Shaping a nanobody against a FeoA-like domain

The surface covered by this nanobody combined a helix bearing both charged and oily side chains, a neighbouring strand with backbone available for hydrogen bonding, and the loop leading into that strand. It belonged to a bacterial ferrous iron transporter FeoA-like domain-containing protein.

Target sequence: MQMTMDELTVGQKGAVKAINAPKQLKRRLMDMGFTKGVGVEVVKMAPMGDPMEVSLRGYHLCLRKAEARAIELR

Starting nanobody: QLQLVESGGGLVQAGGSMRLSCAASGSISGDISGWHRQAPGKQRELVAAISDRGTRYDDSVKGRFTISRDNTKNTVYLQMNSLKVEDTAVYYCARLGQMVSGDSYWGQGTQVTVSS

This is the structural model for those sequences.
Amino acid sequence: MQMTMDELTVGQKGAVKAINAPKQLKRRLMDMGFTKGVGVEVVKMAPMGDPMEVSLRGYHLCLRKAEARAIELR
Amino acid sequence: QLQLVESGGGLVQAGGSMRLSCAASGSISGDISGWHRQAPGKQRELVAAISDRGTRYDDSVKGRFTISRDNTKNTVYLQMNSLKVEDTAVYYCARLGQMVSGDSYWGQGTQVTVSS
Repeated sequence: MQMTMDELTVGQKGAVKAINAPKQLKRRLMDMGFTKGVGVEVVKMAPMGDPMEVSLRGYHLCLRKAEARAIELR
Repeated sequence: QLQLVESGGGLVQAGGSMRLSCAASGSISGDISGWHRQAPGKQRELVAAISDRGTRYDDSVKGRFTISRDNTKNTVYLQMNSLKVEDTAVYYCARLGQMVSGDSYWGQGTQVTVSS
């Protein structure tokens, strides 16, 4: 069973292993910096648990849980 | 509707320097600005990004490229030093929203060619 970014909680960190998504979403995630080996950290969660704010070393992004599910972690 | 226009590309010898500019038609404050590049036959890749919180560089350009922006002029810059032939690509300016599901805006690109 692989770990995905939507499974992290605030303060947890991971490293991107792969993006498992349709071409359009995968392109967007890679464009925003989710590439192999990149360190990620969950910074905040909205009160409903979606979206989540994550750090990509140098900037923060907001992800919906469905998008984070596409990001496989090492 | 935000429009982005790149300038500054061209031909340069290896070891040389070049500065790219990206003029935005509206405010870029509060969002992520980025430079991406696409070499022939390759996928587009992120080169550098800047937000109000910091900067990020691809490992292949660290120490050689510097991204900066002037929010009062709505302009993003990429200073490229110690250029290598492998830096040859079309360079695209992007403004990425802080939501992955949000809109992204892209320029039409400027060619950078580094000759040996």

Numbering runs sequentially along each chain and follows no antibody scheme. Every structure here was modelled, and every verdict on binding is a prediction drawn from those models, not a measurement.

At the start, the nanobody's CDR3 bonded to the backbone of target C62 and set its V100 among target L29, M32, L63 and E67. CDR1 and CDR2 gathered around target Y59, while the framework met target D31. Each step was compared with the working design, the best up to that point.

The first step changed R to N at position 56, Q to G at position 98 and M to S at position 99. In CDR2, the arginine had touched target G33, V38 and Y59. In CDR3, the glutamine had bonded to the backbone of target C62, and the methionine had rested on P51 and C62. Computed binding rose sharply, and this became the working design. The asparagine hydrogen-bonded to target R57, which binder L46 also reached. Glycine kept the backbone bond, and serine made little contact. A better fit around R57 may have helped, though no substitution was isolated.

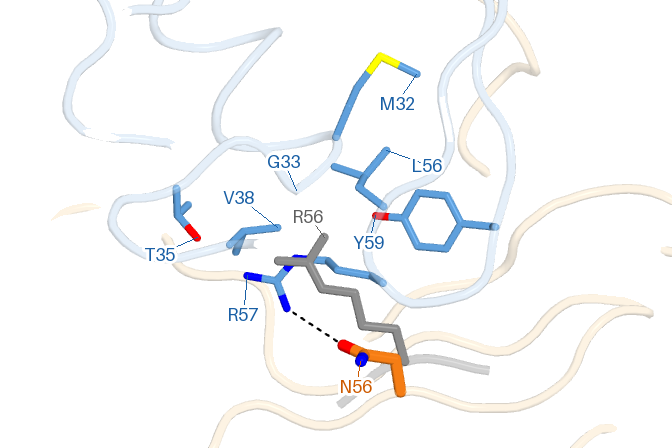
R to N at position 56, with the old side chain gray, the new one orange and target residues, including G33, R57 and Y59, blue. These views use one predicted model apiece and draw its polar contacts as dashes; a bond that most other predictions lack is treated as absent in the text.

Next came G to N at position 98 and V to D at position 100, both bonded through their backbones to target C62, with the valine also occupying the patch around target L29 and M32. The predicted effect was strongly negative. The variant could not be placed reliably, but putting a carboxylate among oily groups near target E67 was probably costly.

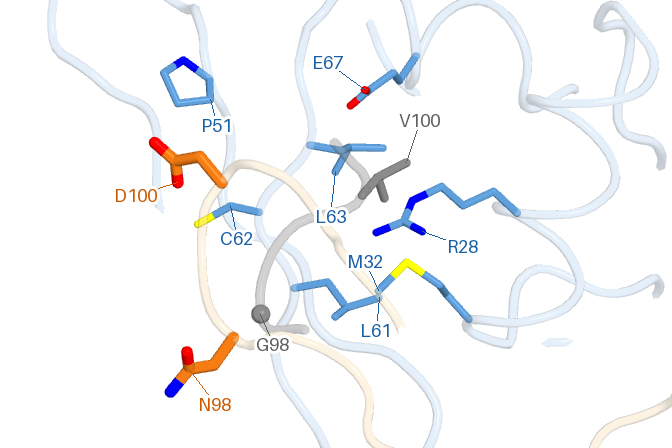
V to D at position 100 and G to N at position 98, laid onto the earlier pose near target M32, C62, L63 and E67.

The third step changed A to K at position 49, a CDR2 residue lying against target Y59. Computed binding fell steeply. Lysine still touched Y59 and bonded to the backbone of target D31, while binder H36 lost its own bond there. The site probably lacked room for a long, charged side chain.

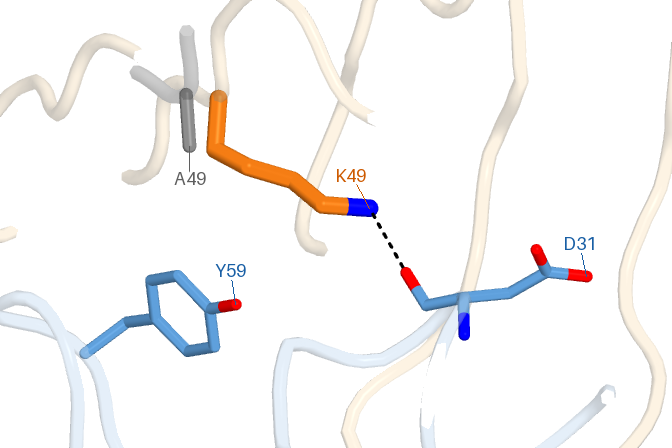
A to K at position 49, beside target D31 and Y59.

In CDR3, G to V at position 97 was paired with G to Q at position 102. The former glycine had grazed target M32 and L61, and the latter's backbone had bonded to target R28. The predicted effect was negative. Valine gained no real contact, and glutamine only brushed R28. A branched residue at 97 may have strained the loop.

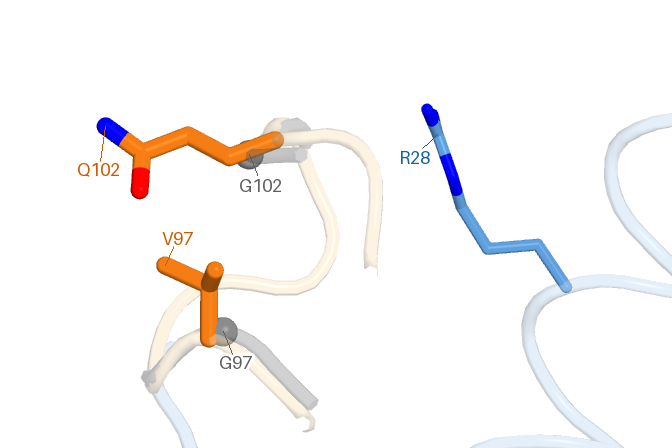
G to V at position 97 and G to Q at position 102, with target R28.

Step five changed S to L at position 99, which had little contact, and V to Y at position 100, which filled the target's oily patch. Computed binding went down a long way. Leucine reached target E53 and H60, but tyrosine found no lasting partner, and binder L96 left target M32. The ring was probably too large for the valine's site.

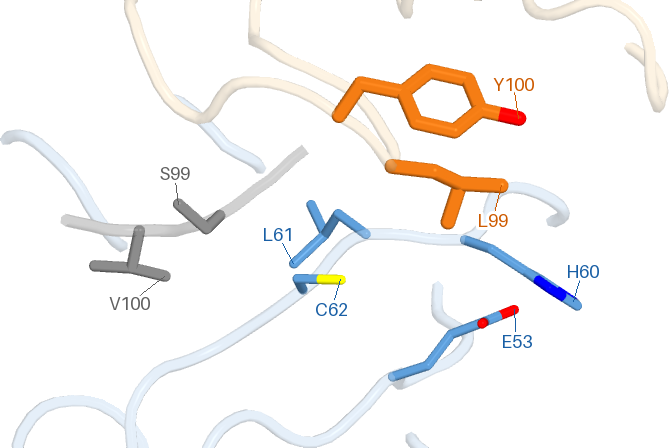
V to Y at position 100 and S to L at position 99 near target E53, H60 and C62, with the old binder laid onto the new pose.

The following step combined I to L at position 32, G to Y at position 97 and S to E at position 104. The CDR1 isoleucine had leaned on target Y59 and L61, while the other two skimmed the area around target M32. The result was a large drop in computed binding. No dependable complex emerged, leaving the cause open, although tyrosine may have crowded CDR3.

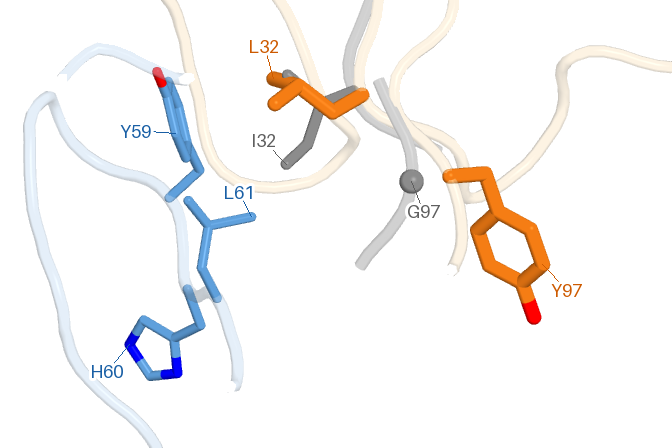
I to L at position 32 and G to Y at position 97, laid onto the earlier pose beside target Y59, H60 and L61.

Step seven changed G to S at position 97, G to I at position 98 and S to E at position 99, a stretch held mainly by the backbone bond to target C62. Its predicted effect was heavily negative. That bond survived, isoleucine met target L61, and the backbone at 97 and 99 bonded to target R28, while binder R53 lost its bond to target H60. These contacts did not readily explain so large a loss.

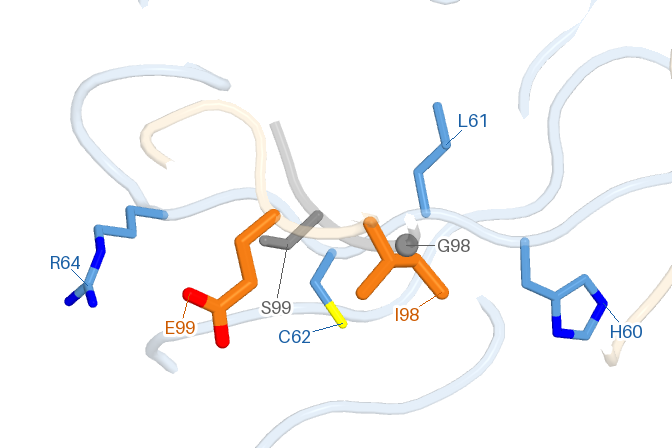
G to I at position 98 and S to E at position 99, near target H60, L61, C62 and R64.

Then came N to I at position 56, S to G at position 99 and G to Y at position 102. The asparagine had bonded to target R57, the serine had been nearly free, and the glycine's backbone had bonded to target R28. Computed binding dropped sharply. Without a trustworthy arrangement of the chains, the blame could not be divided.

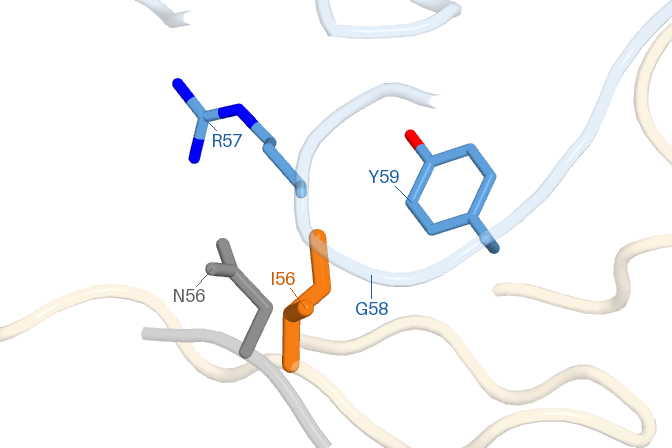
N to I at position 56, beside target R57, G58 and Y59.

Step nine made only the substitution N to I at position 56, the partner of target R57. The predicted effect was strongly negative, and the complex was again uncertain. This substitution was thus enough to account for the preceding loss, plausibly because isoleucine cannot replace the amide's hydrogen bonding.

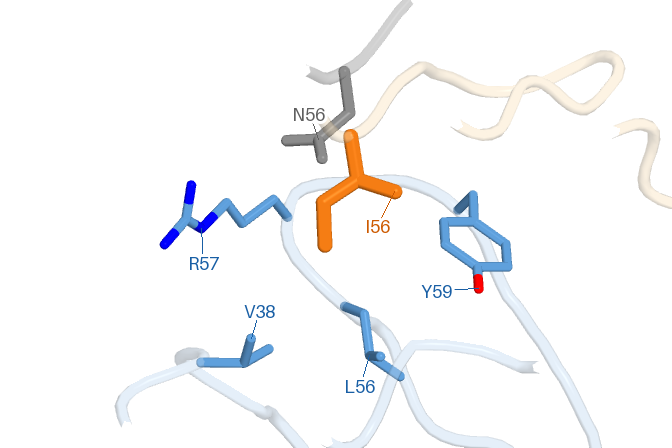
N to I at position 56, among target V38, L56, R57 and Y59.

The tenth step changed G to D at position 98, S to K at position 99 and G to R at position 102, where the loop ran past target C62 and R28. Computed binding fell by a wide margin. No reliable placement was found, but the added bulk and charge may have disturbed the loop, particularly with an arginine near target R28.

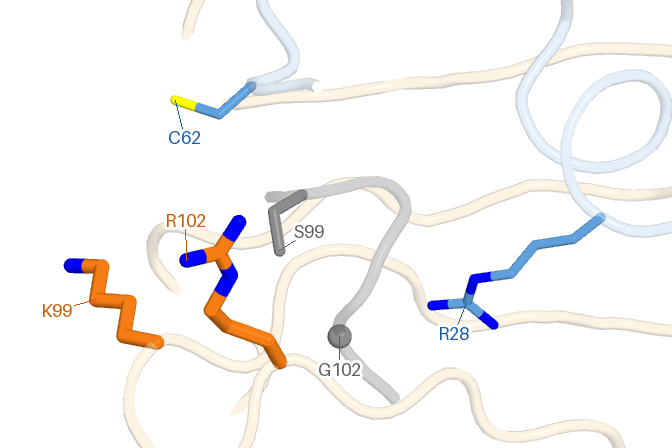
S to K at position 99 and G to R at position 102, laid onto the earlier pose near target R28 and C62.

Next, V to W at position 100 accompanied G to Y at position 102, replacing the occupant of the oily patch and a backbone partner of target R28. The predicted effect was negative. Tryptophan held no stable contact, and binder G98 lost its bond to target C62. Tyrosine kept the R28 bond and lay against target P51, C62 and R64, perhaps partly offsetting a poor fit at 100.

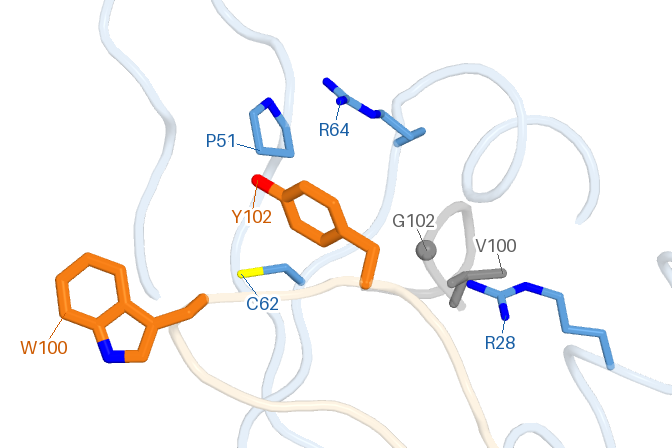
V to W at position 100 and G to Y at position 102 near target R28, P51, C62 and R64, with the old binder laid onto the new pose.

Step twelve changed G to S at position 97, in glancing contact with target M32 and L61. Computed binding went up, and the serine joined the working design. It touched the target no more than glycine had, while binder L96 left target M32 and binder G102 lost its bond to target R28. The contacts did not explain the gain, though serine may have steadied the loop. The loss in step seven now pointed toward the substitutions at 98 and 99.

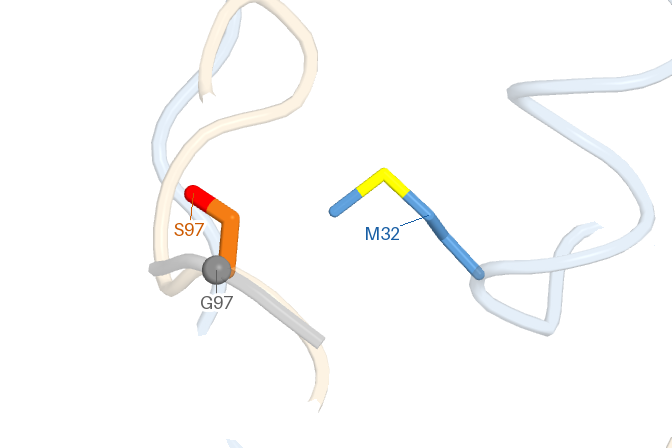
G to S at position 97, beside target M32.

On that background came G to Q at position 102, which by then had no persistent contact. Computed binding was essentially unchanged, and glycine stayed. Glutamine brushed target R28, and binder D103 formed a salt bridge with that arginine, to no evident benefit. This made valine at 97 the likelier culprit in step four.

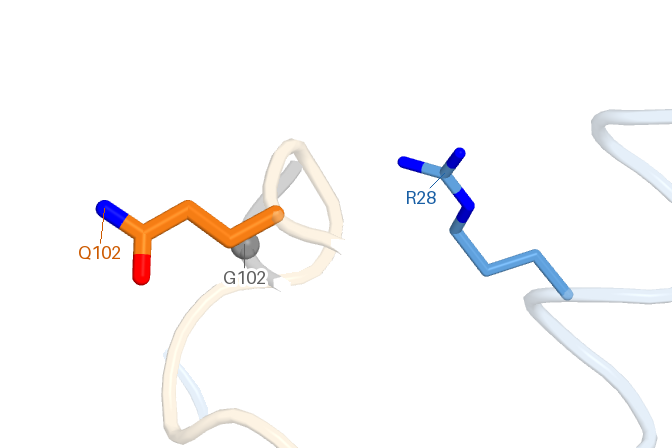
G to Q at position 102, beside target R28.

The next substitution was G to Y at position 98, whose backbone paired with target C62. Computed binding went down. The bond remained and the ring added no contact, suggesting that glycine's small size or flexibility suited this spot.

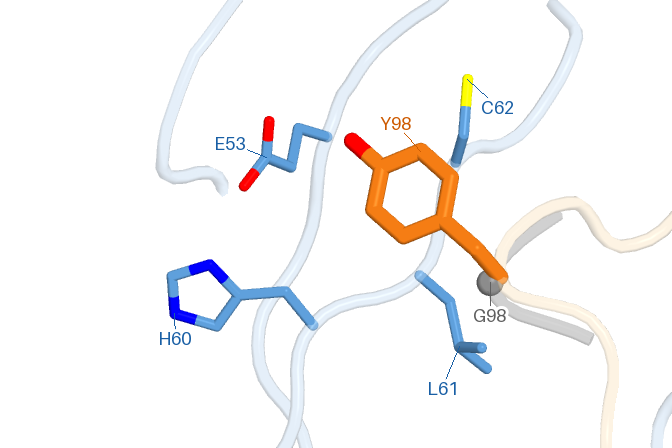
G to Y at position 98, near target E53, H60, L61 and C62.

Step fifteen changed D to R at position 52 in CDR2 and D to G at position 103 in CDR3. Neither aspartate had consistently touched the target. The predicted effect was positive, and both substitutions were carried forward. Arginine found no regular partner, and glycine skimmed target R28 and M32. Binder L96 settled against target M32 and Y59, and binder N56 reached target G58, although hydrogen bonds from binder N56 to target R57 and binder H36 to target D31 disappeared. Closer packing, or less negative charge near target D31 and E53, may have helped, but neither substitution could be credited alone.

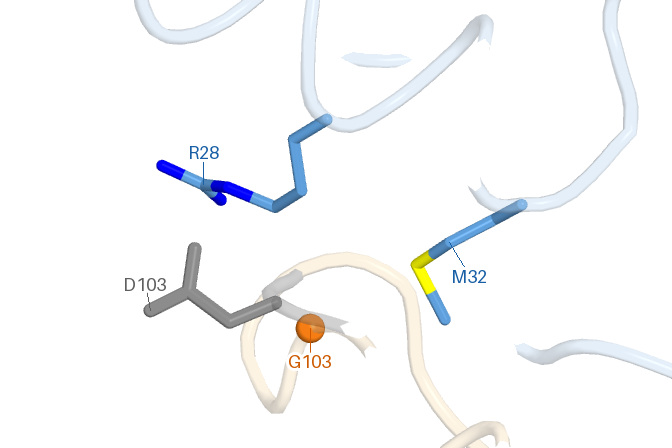
D to G at position 103 near target R28 and M32, with the old binder laid onto the new pose.

Step sixteen changed I to V at position 32, which rested on target Y59, and S to D at position 104, which grazed target D31 and M32. Computed binding declined steeply. Valine touched target Y59 and L61, and aspartate formed a salt bridge with target R28, but binder V100 lost its backbone bond to target C62 and binder N56 left target G58. The bridge may have drawn CDR3 away from the strand.

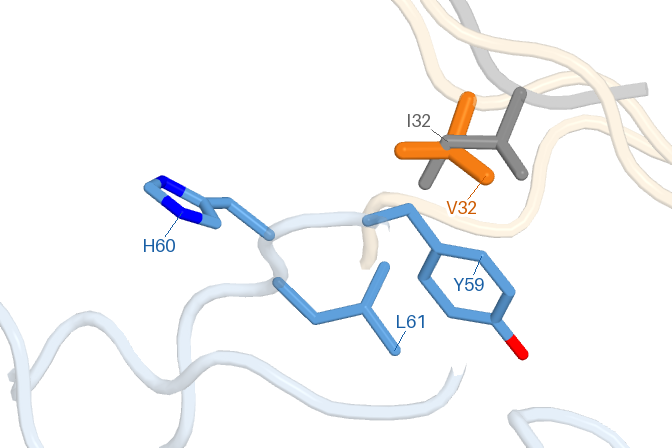
I to V at position 32, beside target Y59, H60 and L61.

The best design overall came from step fifteen, with predicted binding far above that of the starting nanobody and a confidently modelled interface. Its new residues were R52, N56, S97, G98, S99 and G103.

Final nanobody: QLQLVESGGGLVQAGGSMRLSCAASGSISGDISGWHRQAPGKQRELVAAISRRGTNYDDSVKGRFTISRDNTKNTVYLQMNSLKVEDTAVYYCARLSGSVSGGSYWGQGTQVTVSS

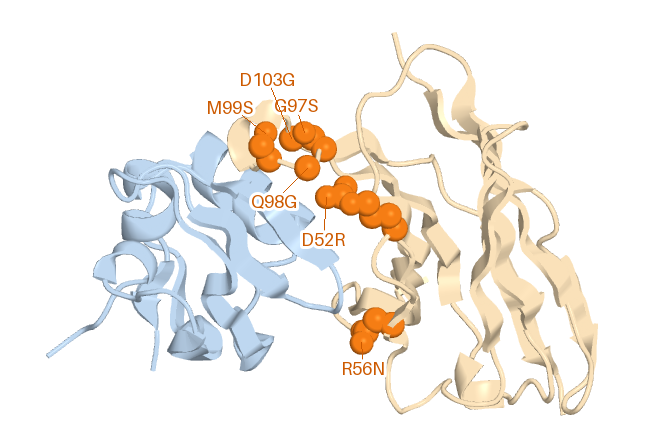
The whole final complex, with the target pale blue, the binder pale orange and side chains that differ from the start as orange spheres.

For this target, the predictions favored a CDR3 of mostly small residues, with serine at 97, glycine at 98, and the backbone at 98 and 100 bonded to target C62. They favored a compact hydrophobic valine at 100 for the patch around target L29, M32 and L63. Around target Y59, the preferred design kept aliphatic binder residues I32, A49 and L96, while binder R53 met target H60, binder W106 met target D31, and a small polar asparagine at 56 joined binder L46 against target R57. The predictions went against lysine at 49, isoleucine at 56, and every variant with bulk at 97 or 98 or an aromatic or acidic residue at 100. Variants that gained a salt bridge to target R28 showed no computed benefit, so keeping the strand pairing and the valine's fit appeared to matter more than adding contacts.